Student: The target is a putative pterin-4-alpha-carbinolamine dehydratase from Bacteroidota, with this sequence: MTNRQLSPSDNSNSSGTGDGKWTEQDNKLYRKFQFKNFSEAFAFMTRVALEAEKMDHHPLWTNVYNTVEVWLSTHSAGDIVTEKDRQLAKKMDVMV

The starting minibinder is: EIKTYTDYDKDGRIVAVEGYDENGNLLIRAEFPEDKPYAILYTYDENGELRTSKIFYDPRRNQ

The two are predicted to dock like this:
Amino acid sequence: MTNRQLSPSDNSNSSGTGDGKWTEQDNKLYRKFQFKNFSEAFAFMTRVALEAEKMDHHPLWTNVYNTVEVWLSTHSAGDIVTEKDRQLAKKMDVMV
Amino acid sequence: EIKTYTDYDKDGRIVAVEGYDENGNLLIRAEFPEDKPYAILYTYDENGELRTSKIFYDPRRNQ
């Protein structure tokens, strides 16, 4: 017996911002996400993984308990930040 | 567009997350067994066949 909810999507005409949520240094975007527990953190990673596969663009990330740390850059562009990284960052921000 | 659904039990606990492609094919399913420190992740290929199945433990268990 379960209740199902559709997860948020950033497919609207995005005026969303990563206002100070992500830092850009060493040619990477970085953000730390914190959740209630492991299941919530992994559920977030599961939602992101599907978008990453669709974009063919995957984060470098770690998870310890309720915490997910993310580094985004584009290896094929010479390990710098590109629009793909910014797009994935925006999607992650709405999937929290 | 890809769609993801999160399933909750009556107490508000996450039970599963499922992701589907634009044609309604299941691509990924994560299960969260009640009161377990792990998730089970399933991925599927374009034909609906299971591609991977793996248990992911809370990393604190390895410390």

All structures and binding effects here are computed, not measured. Does the binder edit D58→S weaken binding?

Tutor: No, it is predicted to strengthen it, and this variant becomes the current lead. In a binder loop, D58 lies against target F38 and Y65. Serine keeps only F38, and binder R60 also eases off Y65. Removing a charge beside aromatic rings may outweigh those losses.

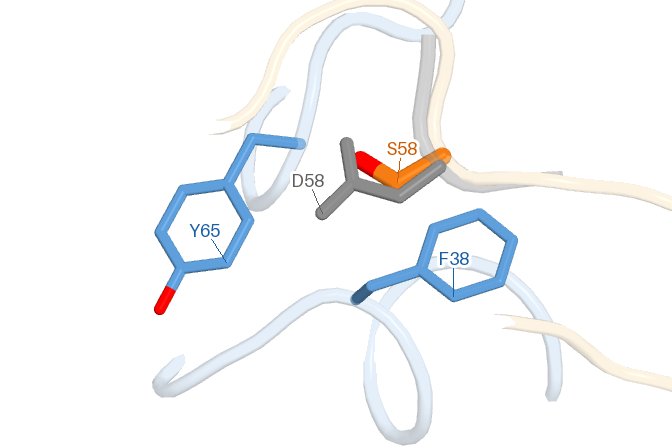
D58→S beside target F38 and Y65, with the old side chain gray, the new one orange and target residues blue. Dashes in these pictures mark polar contacts in a single prediction; a bond that most other predictions lack is treated as absent in the text.

Student: Does the I14→V/R60→K variant enhance binding?

Tutor: No, predicted binding falls. At loop position 14, valine keeps target A43 but trades E40 for S39, while lysine loses the arginine's faint contact with target V64 and Y65. Either shorter side chain could be responsible.

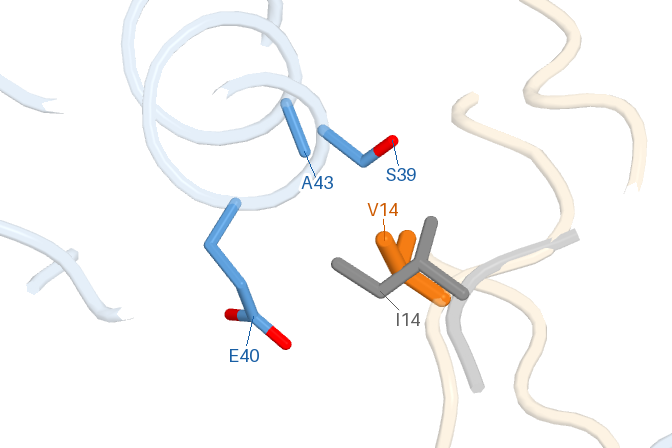
I14→V beside target S39, E40 and A43.

Student: How does L41→A change affinity?

Tutor: It probably lowers it. L41, on the binder's fourth strand, only grazes target F42 and T46, and alanine reaches just F42. The leucine may fill space at the interface's edge or support the binder's fold.

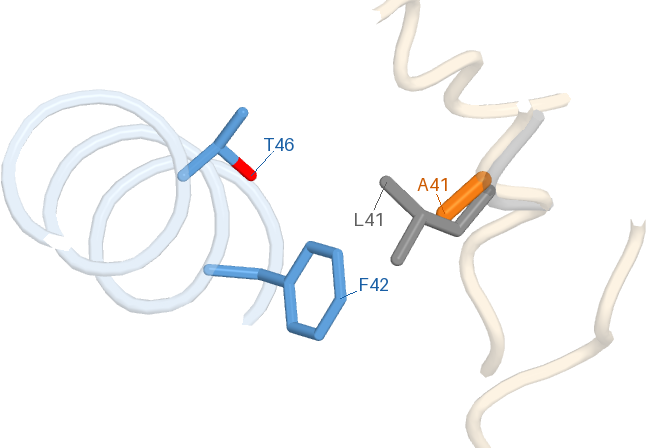
L41→A beside target F42 and T46.

Student: Would D7→W make the binder better?

Tutor: Probably not; it looks far worse. D7, on the first strand, rests against target R4 and forms a salt bridge with it. With tryptophan, the binder cannot be placed reliably, perhaps because a bulky neutral ring cannot replace that charge pairing.

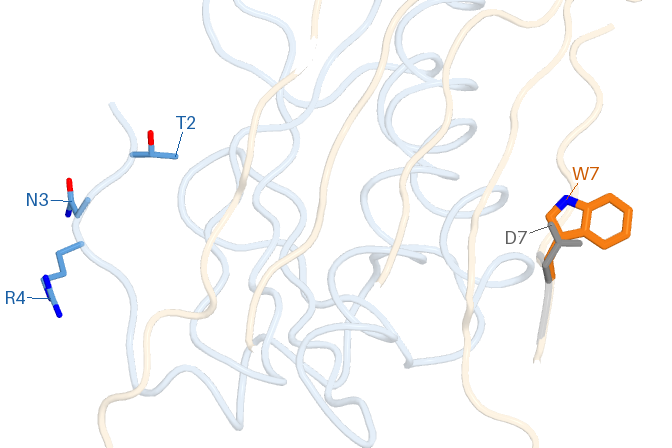
D7→W beside target T2, N3 and R4.

Student: Does A39→M bring stronger binding than the current lead's?

Tutor: No, modelled binding weakens. On the fourth strand, A39 sits against target F42. Methionine reaches target F38 too, but binder A30 loses F42. The longer side chain may crowd a spot that suits a small one.

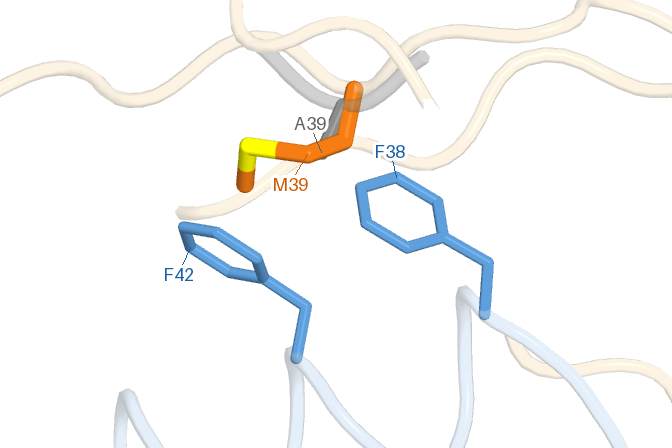
A39→M beside target F38 and F42.

Student: Is binding impaired by G19→A/A30→S?

Tutor: Yes, severely, in the prediction. On the second strand, alanine presses on target L50, which glycine only skims, and binder I2 loses target K54. On the third, serine keeps target F42 but replaces nonpolar contact with T46 by a hydrogen bond. Crowding or a partly buried hydroxyl could be costly; this pair alone cannot separate them.

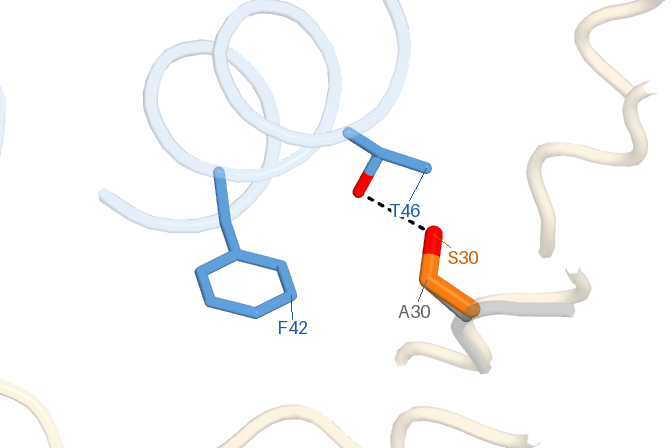
A30→S beside target F42 and T46.

Student: Does Y20→L weaken binding?

Tutor: Yes, it is expected to. Y20, on the second strand, brushes target R4, whereas leucine makes no lasting contact. So faint an interaction hardly explains the decline.

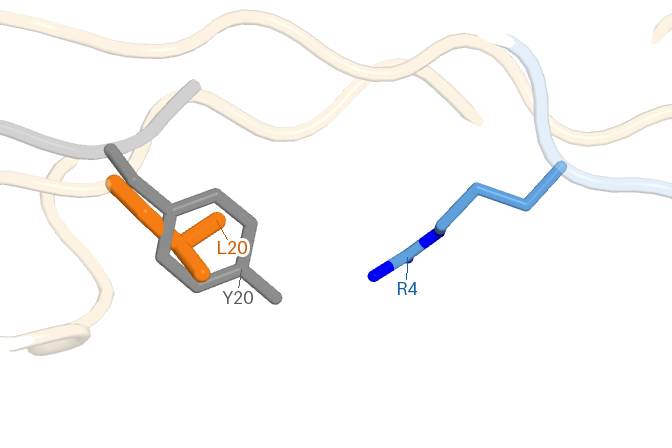
Y20→L beside target R4.

Student: Does the E1→I variant enhance binding?

Tutor: No, computed binding drops sharply. The binder's terminal glutamate lightly touches target S9 and K54. Isoleucine settles on target L50, while binder I2 loses both L50 and K54. The new hydrophobic residue may displace its neighbor, and a new backbone hydrogen bond from binder K10 to target M1 does not compensate.

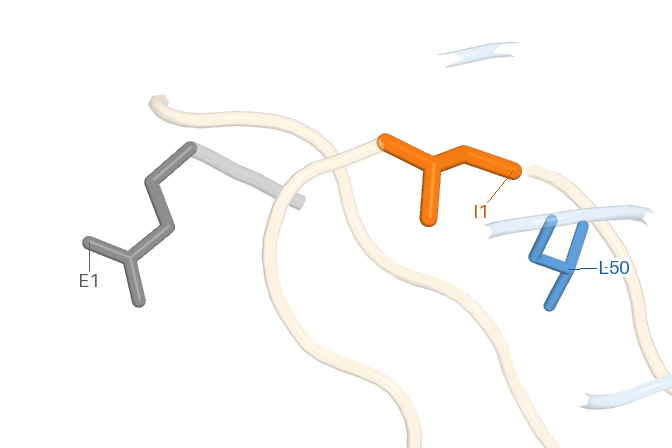
E1→I beside target L50, with the old binder laid onto the new pose.

Student: How does D7→F/V17→I change affinity?

Tutor: It probably lowers it greatly. In the current lead, D7 pairs with target R4, and second-strand V17 meets A43 and T46 on the target's helix. The variant has no dependable docking arrangement. That echoes the earlier aromatic replacement of D7, though isoleucine's extra bulk may contribute.

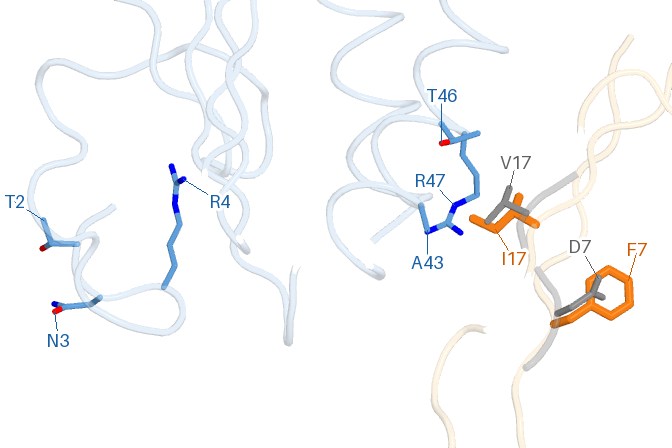
D7→F/V17→I with target T2, N3, R4, A43, T46 and R47.

Student: Would G19→A alone make the binder better?

Tutor: Probably not; it looks worse. The added methyl meets target L50, and binder I2 loses target L50 and K54, suggesting that glycine leaves needed room. The decline is smaller than with G19→A/A30→S, so the serine probably adds harm in that pair.

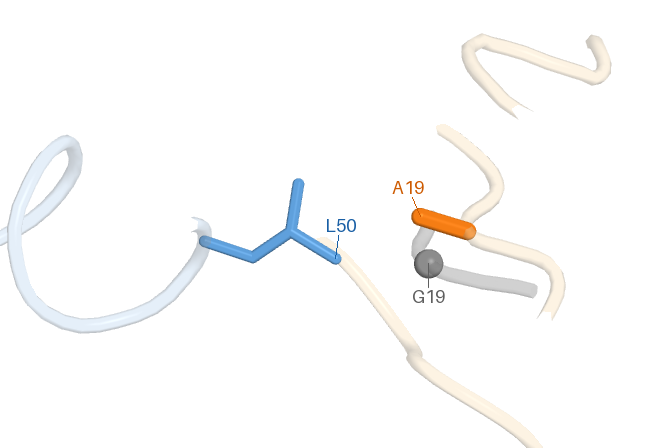
G19→A beside target L50.

Student: Does I28→M bring stronger binding than the current lead's?

Tutor: Yes, stronger binding is predicted, and the edit joins D58→S in the current lead. Both side chains reach from the third strand to target T46 and L50, but flexible, unbranched methionine may fit the helix better. Binder T4 gains contact with target S7 and L50, and binder A30 loses target F42, but those shifts also occur in weaker variants.

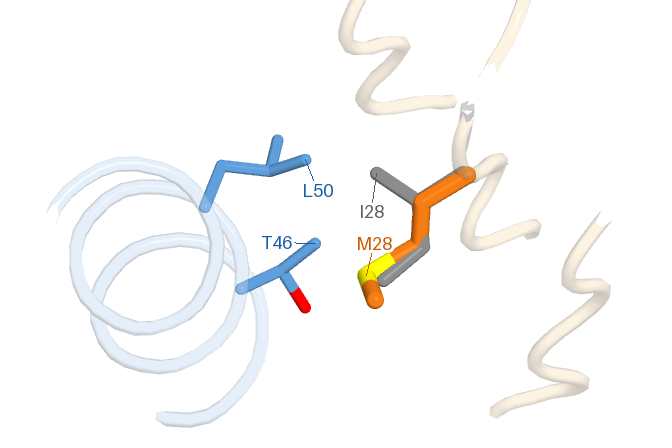
I28→M beside target T46 and L50.

Student: Is binding impaired by G12→D/P59→A?

Tutor: Not at all; predicted binding is enhanced, and both loop edits are carried forward. Position 12 has no persistent target contact before or after. P59 grazes target Y65, whereas alanine nestles against V64. Removing proline may let the loop settle, but neither edit can be credited alone.

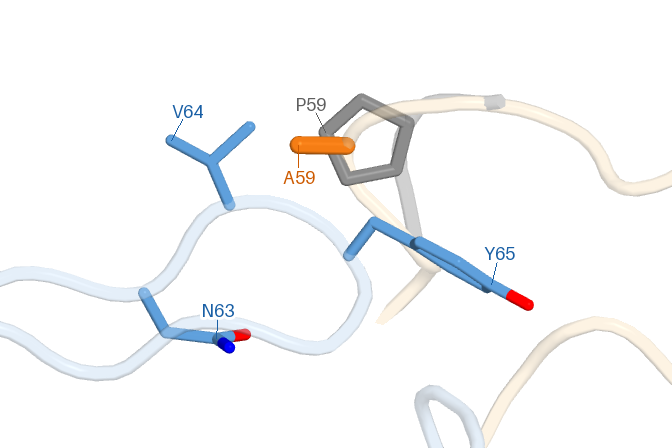
P59→A beside target N63, V64 and Y65.

Student: Does Y8→S weaken binding?

Tutor: Yes, by a large predicted margin. Y8, on the first strand, shares a backbone hydrogen bond with target N3. Serine loses it, the binder shifts, and binder T4 loses its hydrogen bonds to target S7. Serine has the same backbone groups, so the ring presumably helps hold the strand in position.

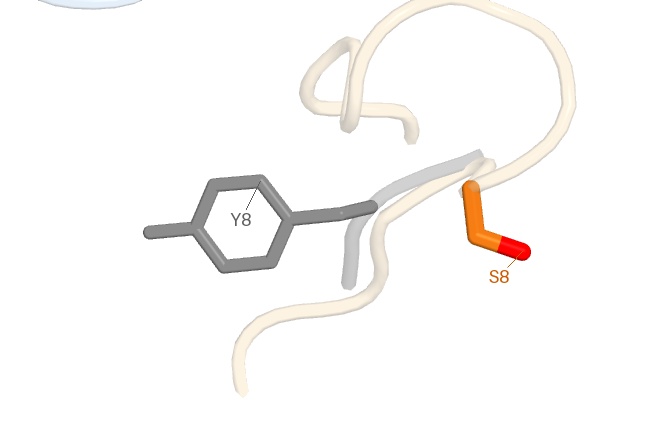
Y8→S, with the old binder laid onto the new pose and no target residue close enough to draw.

Student: Does the binder's K54→R variant enhance binding?

Tutor: No, modelled binding is about the same, so the current lead stays. Neither residue at this fifth-strand position engages the target steadily, and the charge is conserved.

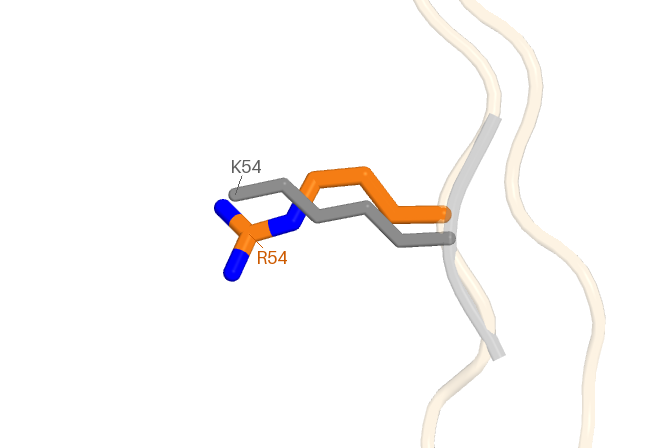
Binder K54→R, with no target residue close enough to draw.

Student: How does E34→P change affinity?

Tutor: It probably leaves it unchanged, and the edit is not kept. This binder loop position makes no lasting target contact either way, and it seems to tolerate proline's rigidity.

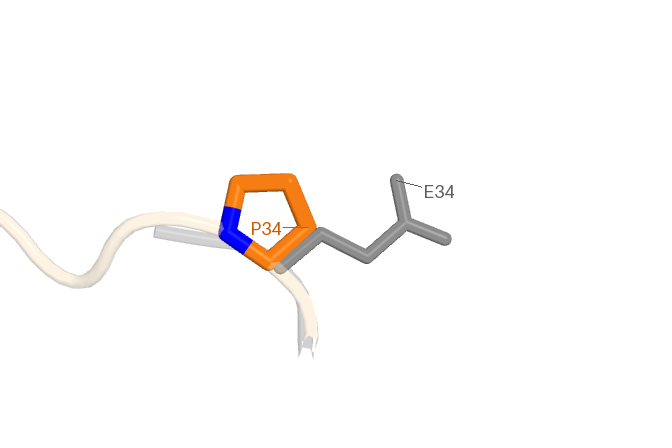
E34→P, with no target residue near enough to show.

Student: Would Y5→E/Y8→R make the binder better?

Tutor: Probably not; it looks worse. Glutamate gives up Y5's contacts with target R4 and L6. Arginine forms a salt bridge with target E40 but loses the backbone bond to N3, and binder T4 detaches from target S7. The new charge pair apparently cannot make up for a loosened first strand.

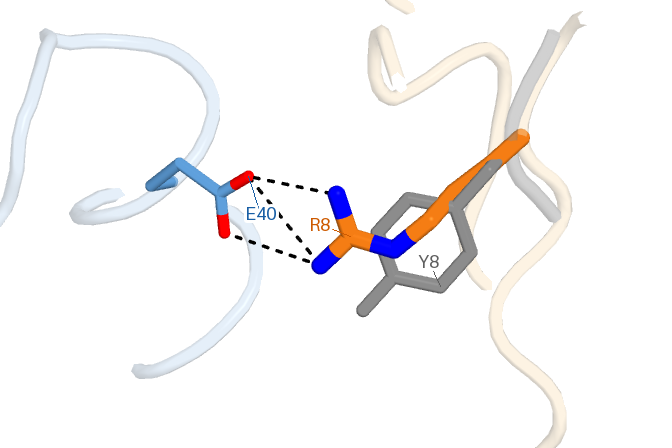
Y8→R beside target E40, with the old binder laid onto the new pose.

Student: Does K36→E/R60→E bring stronger binding than the current lead's?

Tutor: Yes, computed binding is stronger, making this the current lead. Binder loop position 36 has no stable target contact either way. R60 leans on target Y65, while glutamate only skims N63 and V64. Binder A59 loses V64, but backbone hydrogen bonds now join binder S58 to target Y65 and binder N62 to target N63. The tail seems to align better, though either charge reversal could underlie the gain.

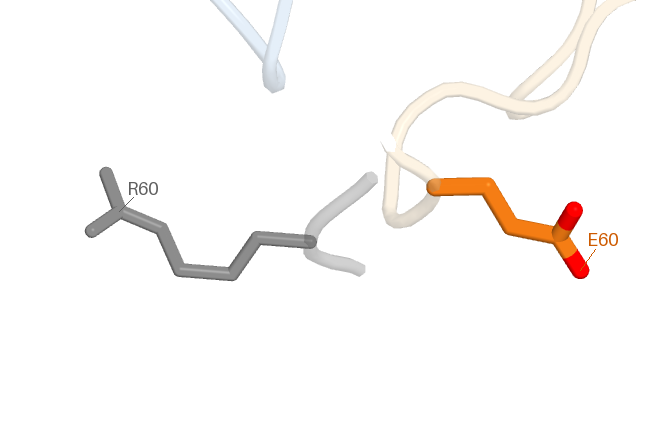
R60→E, with the old binder laid onto the new pose and no target residue close enough to draw.

Student: Is binding impaired by G19→D/S58→Y?

Tutor: Yes, heavily, according to the prediction. G19 lies near target L50, while S58 touches target F38 and bonds to Y65's backbone. The variant yields no trustworthy placement. A charge beside leucine or a large ring in serine's place could each be disruptive.

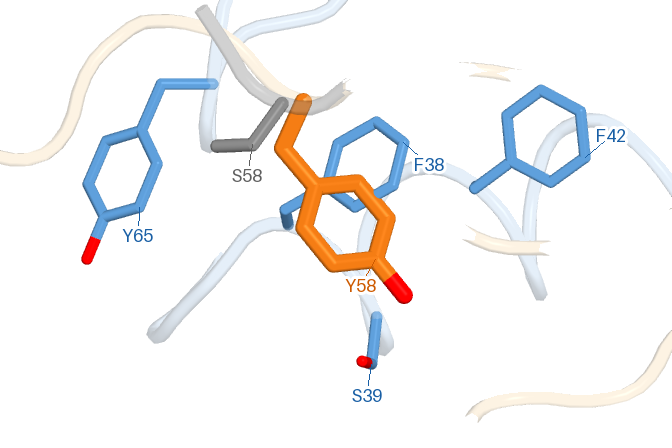
S58→Y beside target F38, S39, F42 and Y65, with the variant laid onto the earlier design's pose.

Student: Which design is best overall?

Tutor: The one carrying G12→D/I28→M/K36→E/D58→S/P59→A/R60→E. It is predicted to bind far better than the start, with a confidently modelled interface. Its sequence is: EIKTYTDYDKDDRIVAVEGYDENGNLLMRAEFPEDEPYAILYTYDENGELRTSKIFYSAERNQ

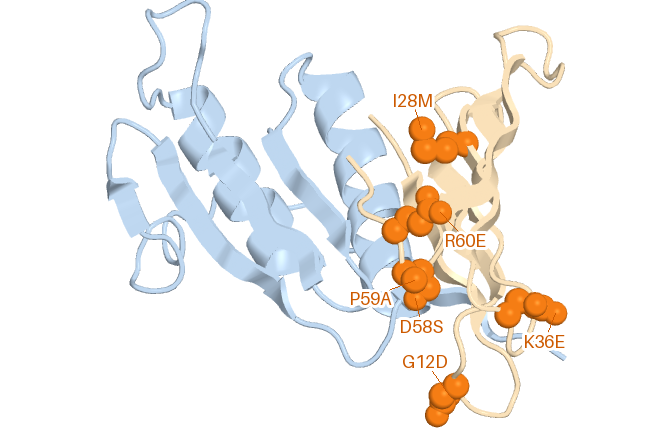
The final complex, with the target pale blue, the binder pale orange and side chains that differ from the start as orange spheres.

Student: What does this target want from a binder?

Tutor: The predictions favor a first strand paired with the target's N-terminal segment, with binder T4, T6 and Y8 bonding backbone to backbone with target S7, Q5 and N3. They favor keeping the tyrosines at binder positions 5 and 8, and acidic D7 and E18 beside target R4.

Along the target's helix, they favor nonpolar side chains of fitting size. Binder I2, L27 and M28 cover target L50; V17 and A30 meet target T46; and F32, A39 and F56 gather around target F42. In the tail, they favor a small, neutral serine at 58 by target F38, with backbone bonds to target N63 and Y65.

They argue against aromatics at binder position 7, extra bulk at 19 or 39, isoleucine at 1, trimming Y20 or L41, and probably a polar residue at 30. An added contact is not enough by itself: variants that gain one while dislodging I2 or the first strand are predicted to bind worse.